# Fitting a nanobody to a bacterial acylphosphatase

The site on this Myxococcia acylphosphatase poses a problem of mixed chemistry. A helix bearing A54, V57, T58 and H61 lies beside strands that present nonpolar I4 and I74, charged R2 and E76, and exposed backbone. A binder must cover the greasy parts without leaving polar groups buried and unpaired.

Target sequence: MRRIHAIVSGRVQGVSYRASTASEARRLGVTGWVRNLPDGRVELEAEGPDDQIAALVTWCHAGPPSAQVSGVAIEEREVTGKDTAFSVTR

Starting nanobody: QVKLQESGGGLVQPGGSLRLSCASSVPVFRIQFMGWYRQAPGKQRELVAGITKDLTTNYADSVKGRFTISRDDAKNTVFLQMNSLTTEDTAVYYCNALRVTPSSIKNYWGQGTQVTVSS

Folding the sequences together gives this model.
């Protein structure tokens, strides 16, 4: 089990990035959350098995078809076990 | 620590082809994701093509059918074959690697190689 914090830069708001991230995370069985930042970036935290977290971060580089990702900044966090689903938050 | 070295950029006429190379300081078969990003003057950087550890590929819509990413484990290198180039493909091209180990998850970037499509 591993937890990451990620900041996604680029043209990533207004292109269904959050909804698509949540869909991919649920497909992978990863818990956590995703939100838009006021500066135009997308922020997420994700918790799950190592392979599934690696797959989600890999997907974040591509995003949905309308997105233009310029980078994915990642920091590792301590596992909490407190997320029961993957949600889109404010 | 992963060090990435791009090569193969240059000047090419519209309709021409180029092949970019990204050599890695660690075995490419151990890297979770490698990708090519590009940044044109005055524009944000964008992912052009990516390849996963299990060889699944992804492409930006603007390059599908023209660009091909591949991985050569013996040469420890990822390639981007670029065909049918247009002036819209003019950019600095950057290699990116997502390295996943038990102790870290990190992205690494190369210095970039210039591709110029001009008649």
């Amino acid at each position: 089990m591993r937890r990451i914090h990620a900041i996604v830069s680029g043209r990533v708001q207004g292109v269904s990035y959050r909804a698509s991230t949540a869909s991919e995370a649920r497909r992978l069985g990863v818990t956590g959350w995703v939100r838009n930042l006021p500066d135009g970036r997308v922020e997420l935290e994700a918790e799950g098995p190592d392979d599934q977290i690696a797959a989600l971060v890999t997907w974040c580089h591509a995003g949905p078809p309308s997105a233009q990702v310029s980078g994915v900044a990642i920091e590792e966090r301590e596992v909490t076990g407190k997320d029961t689903a993957f949600s889109v938050t404010r | 620590q992963v060090k990435l070295q791009e090569s193969g950029g240059g000047l090419v006429q519209p309709g021409g082809s180029l092949r970019l190379s990204c050599a890695s300081s660690v075995p490419v078969f151990r890297i979770q994701f490698m990708g090519w990003y590009r940044q044109a003057p005055g524009k944000q950087r964008e992912l052009v093509a990516g390849i996963t550890k299990d060889l699944t590929t992804n492409y930006a819509d603007s390059v599908k059918g023209r660009f091909t990413i591949s991985r050569d484990d013996a040469k420890n290198t990822v390639f981007l074959q670029m065909n049918s180039l247009t002036t819209e493909d003019t950019a600095v091209y950057y290699c990116n690697a997502l390295r996943v180990t038990p102790s870290s998850i990190k992205n690494y970037w190369g210095q970039g190689t210039q591709v110029t499509v001009s008649s």

Residues are numbered sequentially along each chain, not by an antibody scheme. All structures and binding changes here are computational predictions, not observations. Each trial makes substitutions in the incumbent, the best design so far, and is compared with it.

## Trial 1

The binder receives R30S, L55G and L98F. R30 in CDR1 and L55 in CDR2 have no lasting target contact, while L98 in CDR3 rests on the target's V57.

The combination is expected to enhance affinity and becomes the incumbent. F98 reaches the target's A54, V57 and I74, and the binder's I105 gains contact with target E76. S30 and G55 stay off the interface. The larger ring plausibly fills the nonpolar space between helix and strand, though its contribution is not isolated.

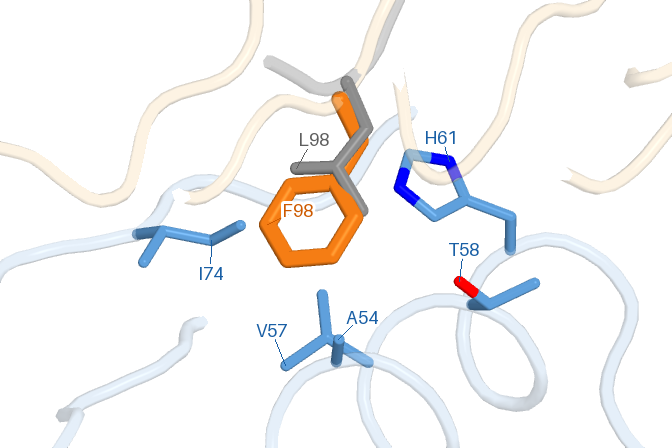
L98F near target A54, V57, T58, H61 and I74, with the old side chain gray, the new one orange and target residues blue. Throughout, dashed lines are the polar contacts of just the one model drawn; the description keeps to bonds found in a majority of the models.

## Trial 2

Next come K53R and N107E. The binder's K53, in CDR2, makes no steady contact, whereas N107, in CDR3, hydrogen-bonds to the target's H61 and the backbone of V72.

The variant is far inferior by the score, and the model cannot place it confidently. Glutamate may be too long for the space asparagine occupies, but K53R could also contribute.

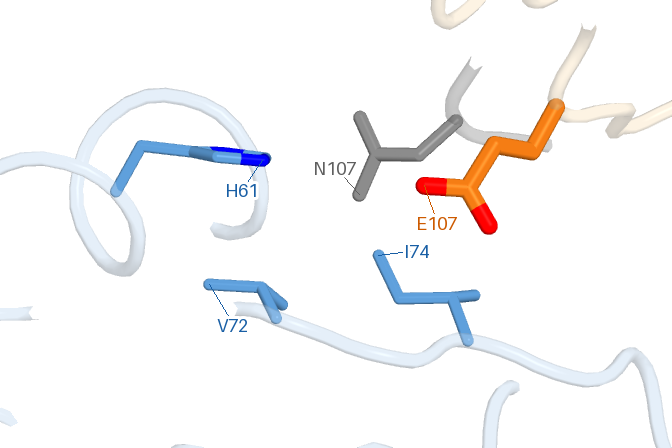
N107E beside target H61, V72 and I74.

## Trial 3

T101V, S103N and I105T all alter CDR3. T101 hydrogen-bonds through its backbone to the target's R2, S103 grazes R2, and I105 lies against target R2, I4 and E76.

A large reduction in affinity is expected, with no reliable binding mode. Threonine at 105 offers less nonpolar surface, and valine at 101 lacks a hydroxyl that might steady the loop. These possibilities cannot be separated from each other or from S103N.

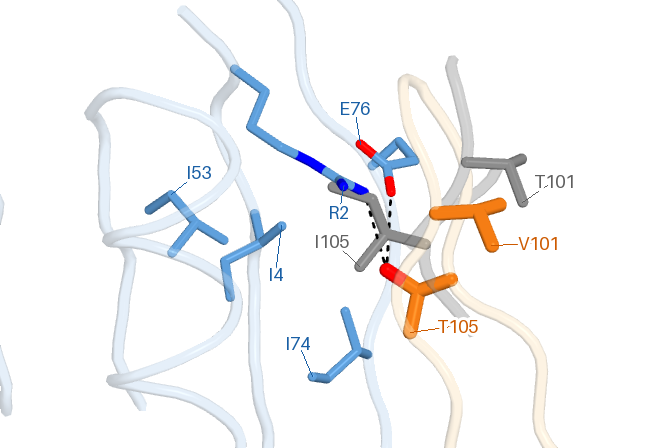
I105T and T101V with target R2, I4, I53, I74 and E76.

## Trial 4

T101I is paired with P102A. The binder's T101 makes its backbone hydrogen bond to target R2, which P102 only brushes.

By the score this pair is far inferior, and no trustworthy complex emerges. Neither side chain makes much direct contact, so loop shape is a reasonable suspect: removing proline frees a backbone that may need restraint.

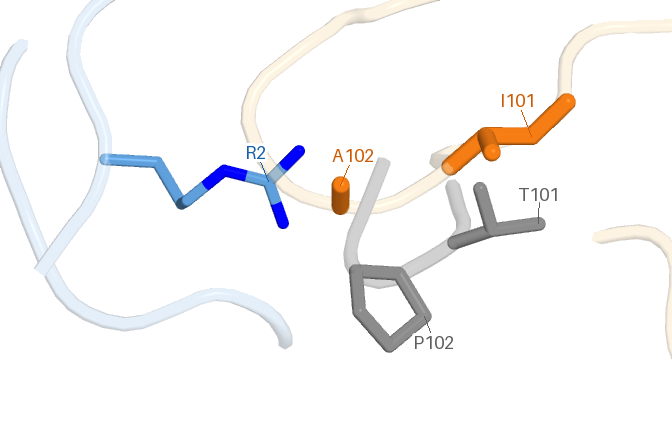
T101I and P102A laid onto the incumbent's pose, near target R2.

## Trial 5

T101S and I105S put serine in place of the binder's backbone link to target R2 and its contact with R2, I4 and E76.

Affinity is expected to fall sharply, and the docking becomes uncertain. Serine keeps a hydroxyl at 101, so that group alone does not preserve the interface. Lost bulk at 105 is a plausible cause, although both residues shrink.

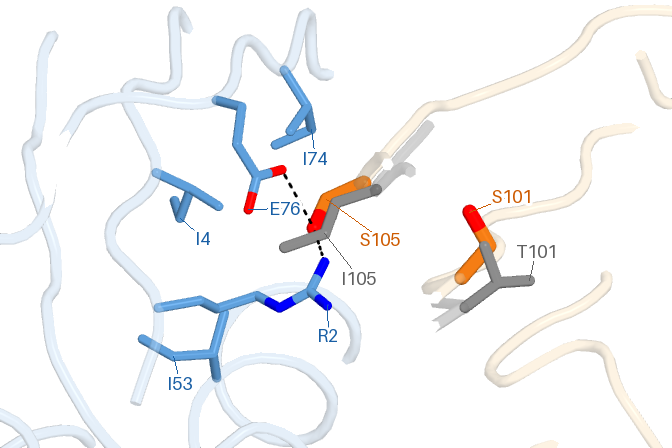
I105S and T101S with target R2, I4, I53, I74 and E76.

## Trial 6

N107D is made alone, at the binder residue that hydrogen-bonds to target H61 and the V72 backbone.

The result is far inferior by the score and has no dependable pose. Aspartate matches asparagine in size but is charged and cannot donate a side-chain hydrogen bond. In this background, losing the link to V72 may be too costly.

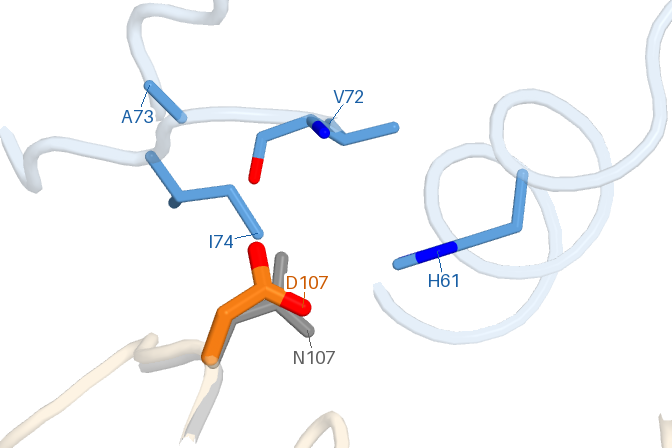
N107D laid onto the incumbent's pose, near target H61, V72, A73 and I74.

## Trial 7

T52F in CDR2 accompanies N107T. The binder's T52 skims the target's T58, and N107 bridges target H61 and V72.

This pair is expected to reduce affinity. F52 lies on target T58 and H61, and F98 also reaches H61, but T107 makes only glancing contact with V72 and I74. The binder also loses contacts from F33 to T58 and Q44 to G10, and Y37's hydrogen bond to H61. The added packing apparently does not repay these losses.

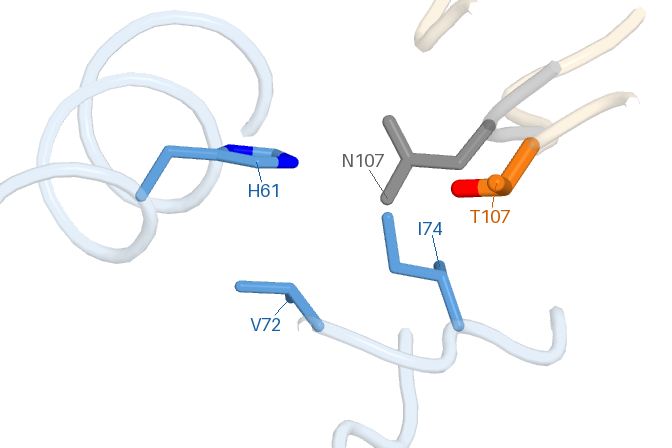
N107T beside target H61, V72 and I74.

## Trial 8

T52K alone replaces the binder threonine that lightly touches target T58.

Superior by the score, this design becomes the incumbent. K52 packs against T58, and the binder's F98 extends its contacts to target T58 and H61, although Y37 loses its hydrogen bond to H61. Lysine's hydrocarbon stem may cover the helix while its charged tip stays in water.

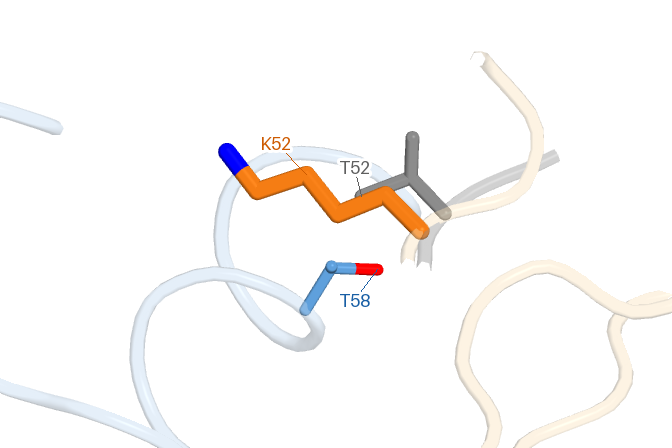
T52K next to target T58.

## Trial 9

N96S and S103G shorten two CDR3 residues. N96 just reaches the target's H61, and S103 brushes target R2 and E76.

Affinity is expected to be essentially unchanged, so the incumbent stays. S96 has no steady contact, G103 still grazes R2, and the binder's Q32 leaves target A54. Both original side chains appear peripheral.

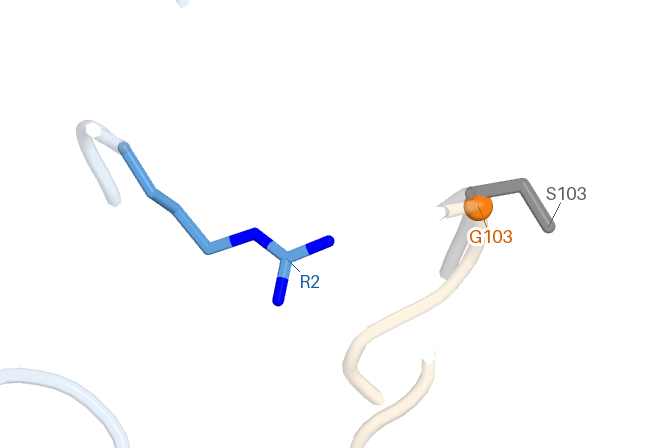
S103G next to target R2.

## Trial 10

N107W replaces a binder residue that now rests against target H61 as well as hydrogen-bonding to it and to the V72 backbone.

The substitution is expected to reduce affinity greatly, and the model finds no convincing arrangement. The indole is probably too bulky for this spot and cannot reproduce the amide's bonding geometry.

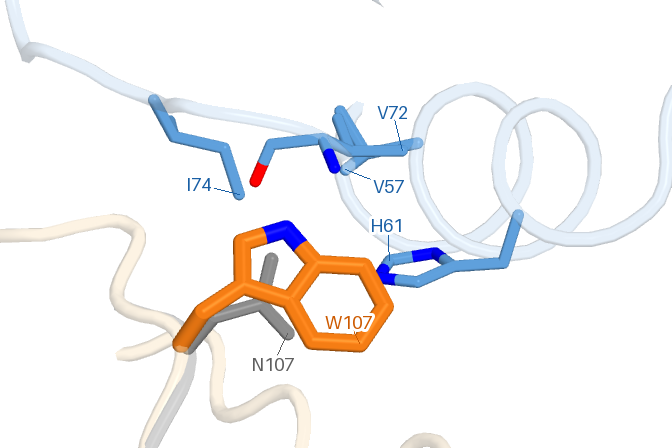
N107W laid onto the incumbent's pose, near target V57, H61, V72 and I74.

## Trial 11

F98Q, T101H and I105L arrive together in CDR3. F98 covers target A54, V57, T58, H61 and I74; T101 bonds through its backbone to R2; and I105 contacts R2, I4, I74 and E76.

The score marks the variant as far inferior, with its placement unresolved. Putting a polar amide on the nonpolar patch is a likely liability, but the other substitutions may matter too.

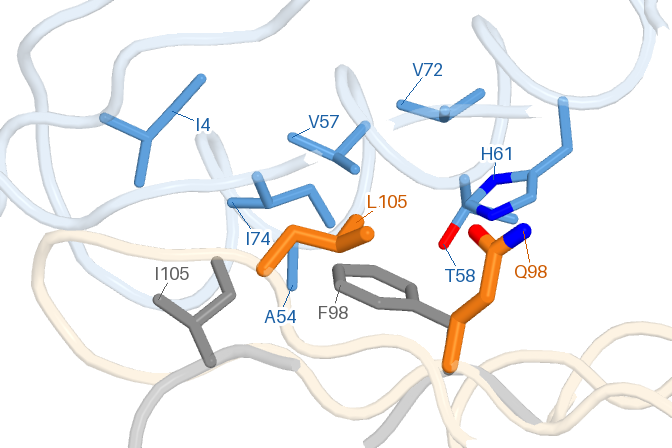
I105L and F98Q laid onto the incumbent's pose, near target I4, A54, V57, T58, H61, V72 and I74.

## Trial 12

I105P changes only the binder isoleucine that spans target R2, I4, I74 and E76.

A steep drop in affinity is expected, and no pose is credible. Proline has less reach, lacks a backbone NH and restricts the chain, so it could disturb both packing and loop shape.

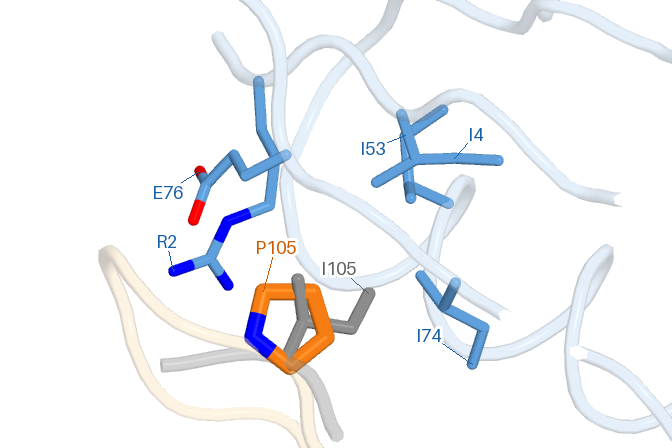
I105P laid onto the incumbent's pose, near target R2, I4, I53, I74 and E76.

## Trial 13

This trial combines K52L, N58H and S103G. The binder's K52 lies on target T58, its CDR2 residue N58 grazes target A62, and S103 skims R2 and E76.

The design is far inferior by the score. L52 still contacts T58, H58 packs on A62, and G103 brushes R2. Elsewhere, binder Y37 regains its hydrogen bond to target H61, L47 meets H61, and V100 meets D50. However, F98 loses T58 and H61, and P102 loses a backbone hydrogen bond to R2. The binder may have shifted unfavorably. Since S103G was tolerated in trial 9, suspicion falls on the CDR2 substitutions.

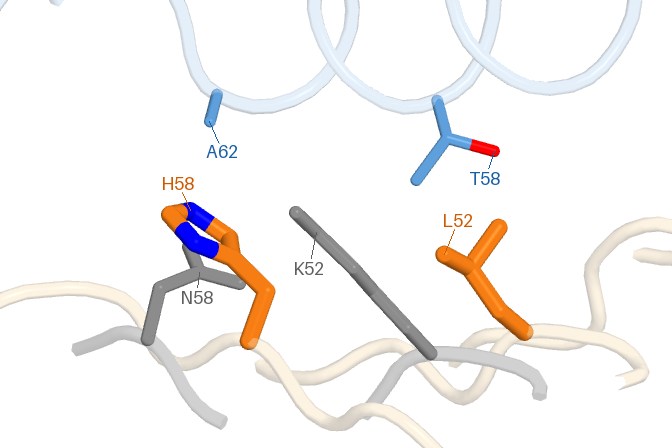
K52L and N58H with target T58 and A62.

## Trial 14

N96Q and F98M alter the binder's light touch on target H61 and its broad contact with A54, V57, T58, H61 and I74.

Together they are expected to reduce affinity severely, leaving no well-defined complex. Flexible methionine may be a poor stand-in for a flat ring, or the longer Q96 may crowd H61.

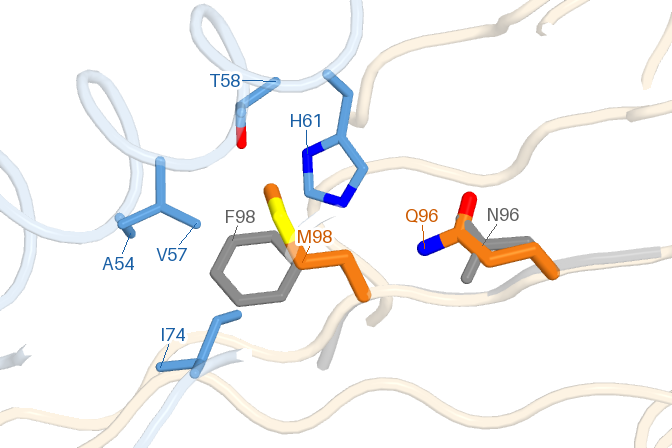
F98M and N96Q laid onto the incumbent's pose, near target A54, V57, T58, H61 and I74.

## Trial 15

T56G in CDR2 is combined with N107D. The binder's T56 has no stable contact, while N107 packs on target H61 and hydrogen-bonds to it and to the V72 backbone.

The pair is expected to enhance affinity and forms the new incumbent. D107 keeps both interactions with H61 but gives up V72, and G56 remains off the target. A carboxylate can be a good partner for histidine, yet N107D fared very poorly in trial 6. The present design also carries K52 and G56, so context evidently matters, though the contacts do not reveal how.

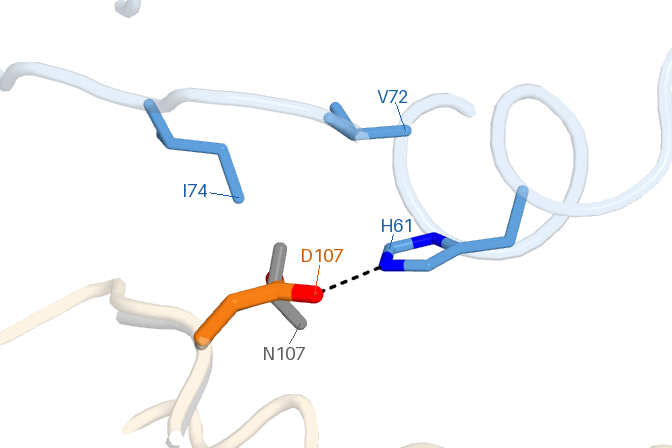
N107D beside target H61, V72 and I74.

## Trial 16

K52M is made alone, replacing the binder lysine that rests on target T58.

This variant is far inferior by the score, and its binding mode is uncertain. Methionine has similar reach but no charge, which suggests that lysine's polar tip matters as well as its stem. No charged partner is evident among the contacts.

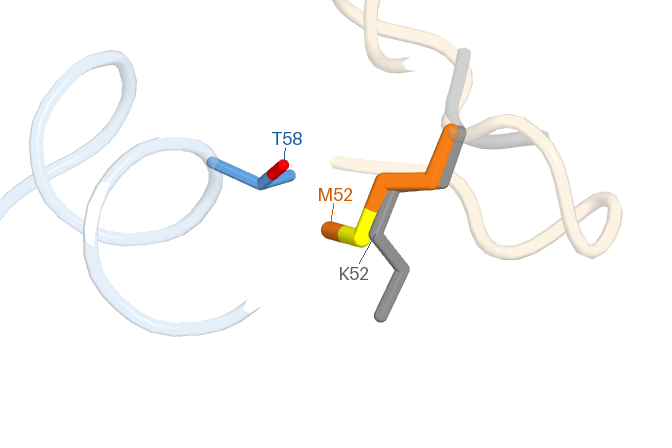
K52M next to target T58.

## What this target wants

The best design comes from trial 15, carries R30S, T52K, L55G, T56G, L98F and N107D, and is far superior to the start by the score.

Final nanobody: QVKLQESGGGLVQPGGSLRLSCASSVPVFSIQFMGWYRQAPGKQRELVAGIKKDGGTNYADSVKGRFTISRDDAKNTVFLQMNSLTTEDTAVYYCNAFRVTPSSIKDYWGQGTQVTVSS

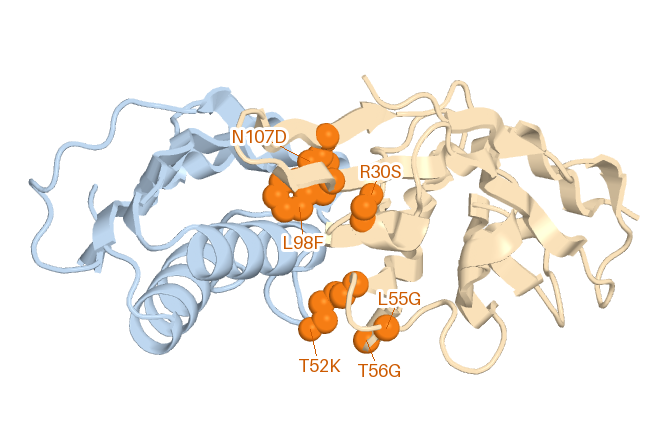
The final complex, with the target pale blue, the binder pale orange and side chains that differ from the start as orange spheres.

Its confidently modelled interface retains framework contacts from the start: binder R45 and L47 hydrogen-bond to the backbone of target S70 and V69, Y37 lies on S70, and Q44 on G10. Binder E46 also bonds to target Q68, while Q32, F33 and V100 cover the helix. None of these positions was varied.

Among the residues tried, the predictions favor phenylalanine at binder position 98, over target V57, T58, H61 and I74, and isoleucine at 105, across R2, I4, I74 and E76. They favor keeping T101 and P102, whose backbones engage R2, although neither was changed alone. Position 107 suits a short hydrogen-bonding partner for H61: asparagine, or aspartate in the company of K52 and G56. At 52, lysine is preferred against T58, while 96 and 103 tolerate smaller residues.

The predictions argue against tryptophan at 107, proline at 105 and methionine at 52. With less certainty, since other substitutions came along, they also disfavor glutamate or threonine at 107, small polar residues at 105, leucine or phenylalanine at 52, and removing the ring at 98.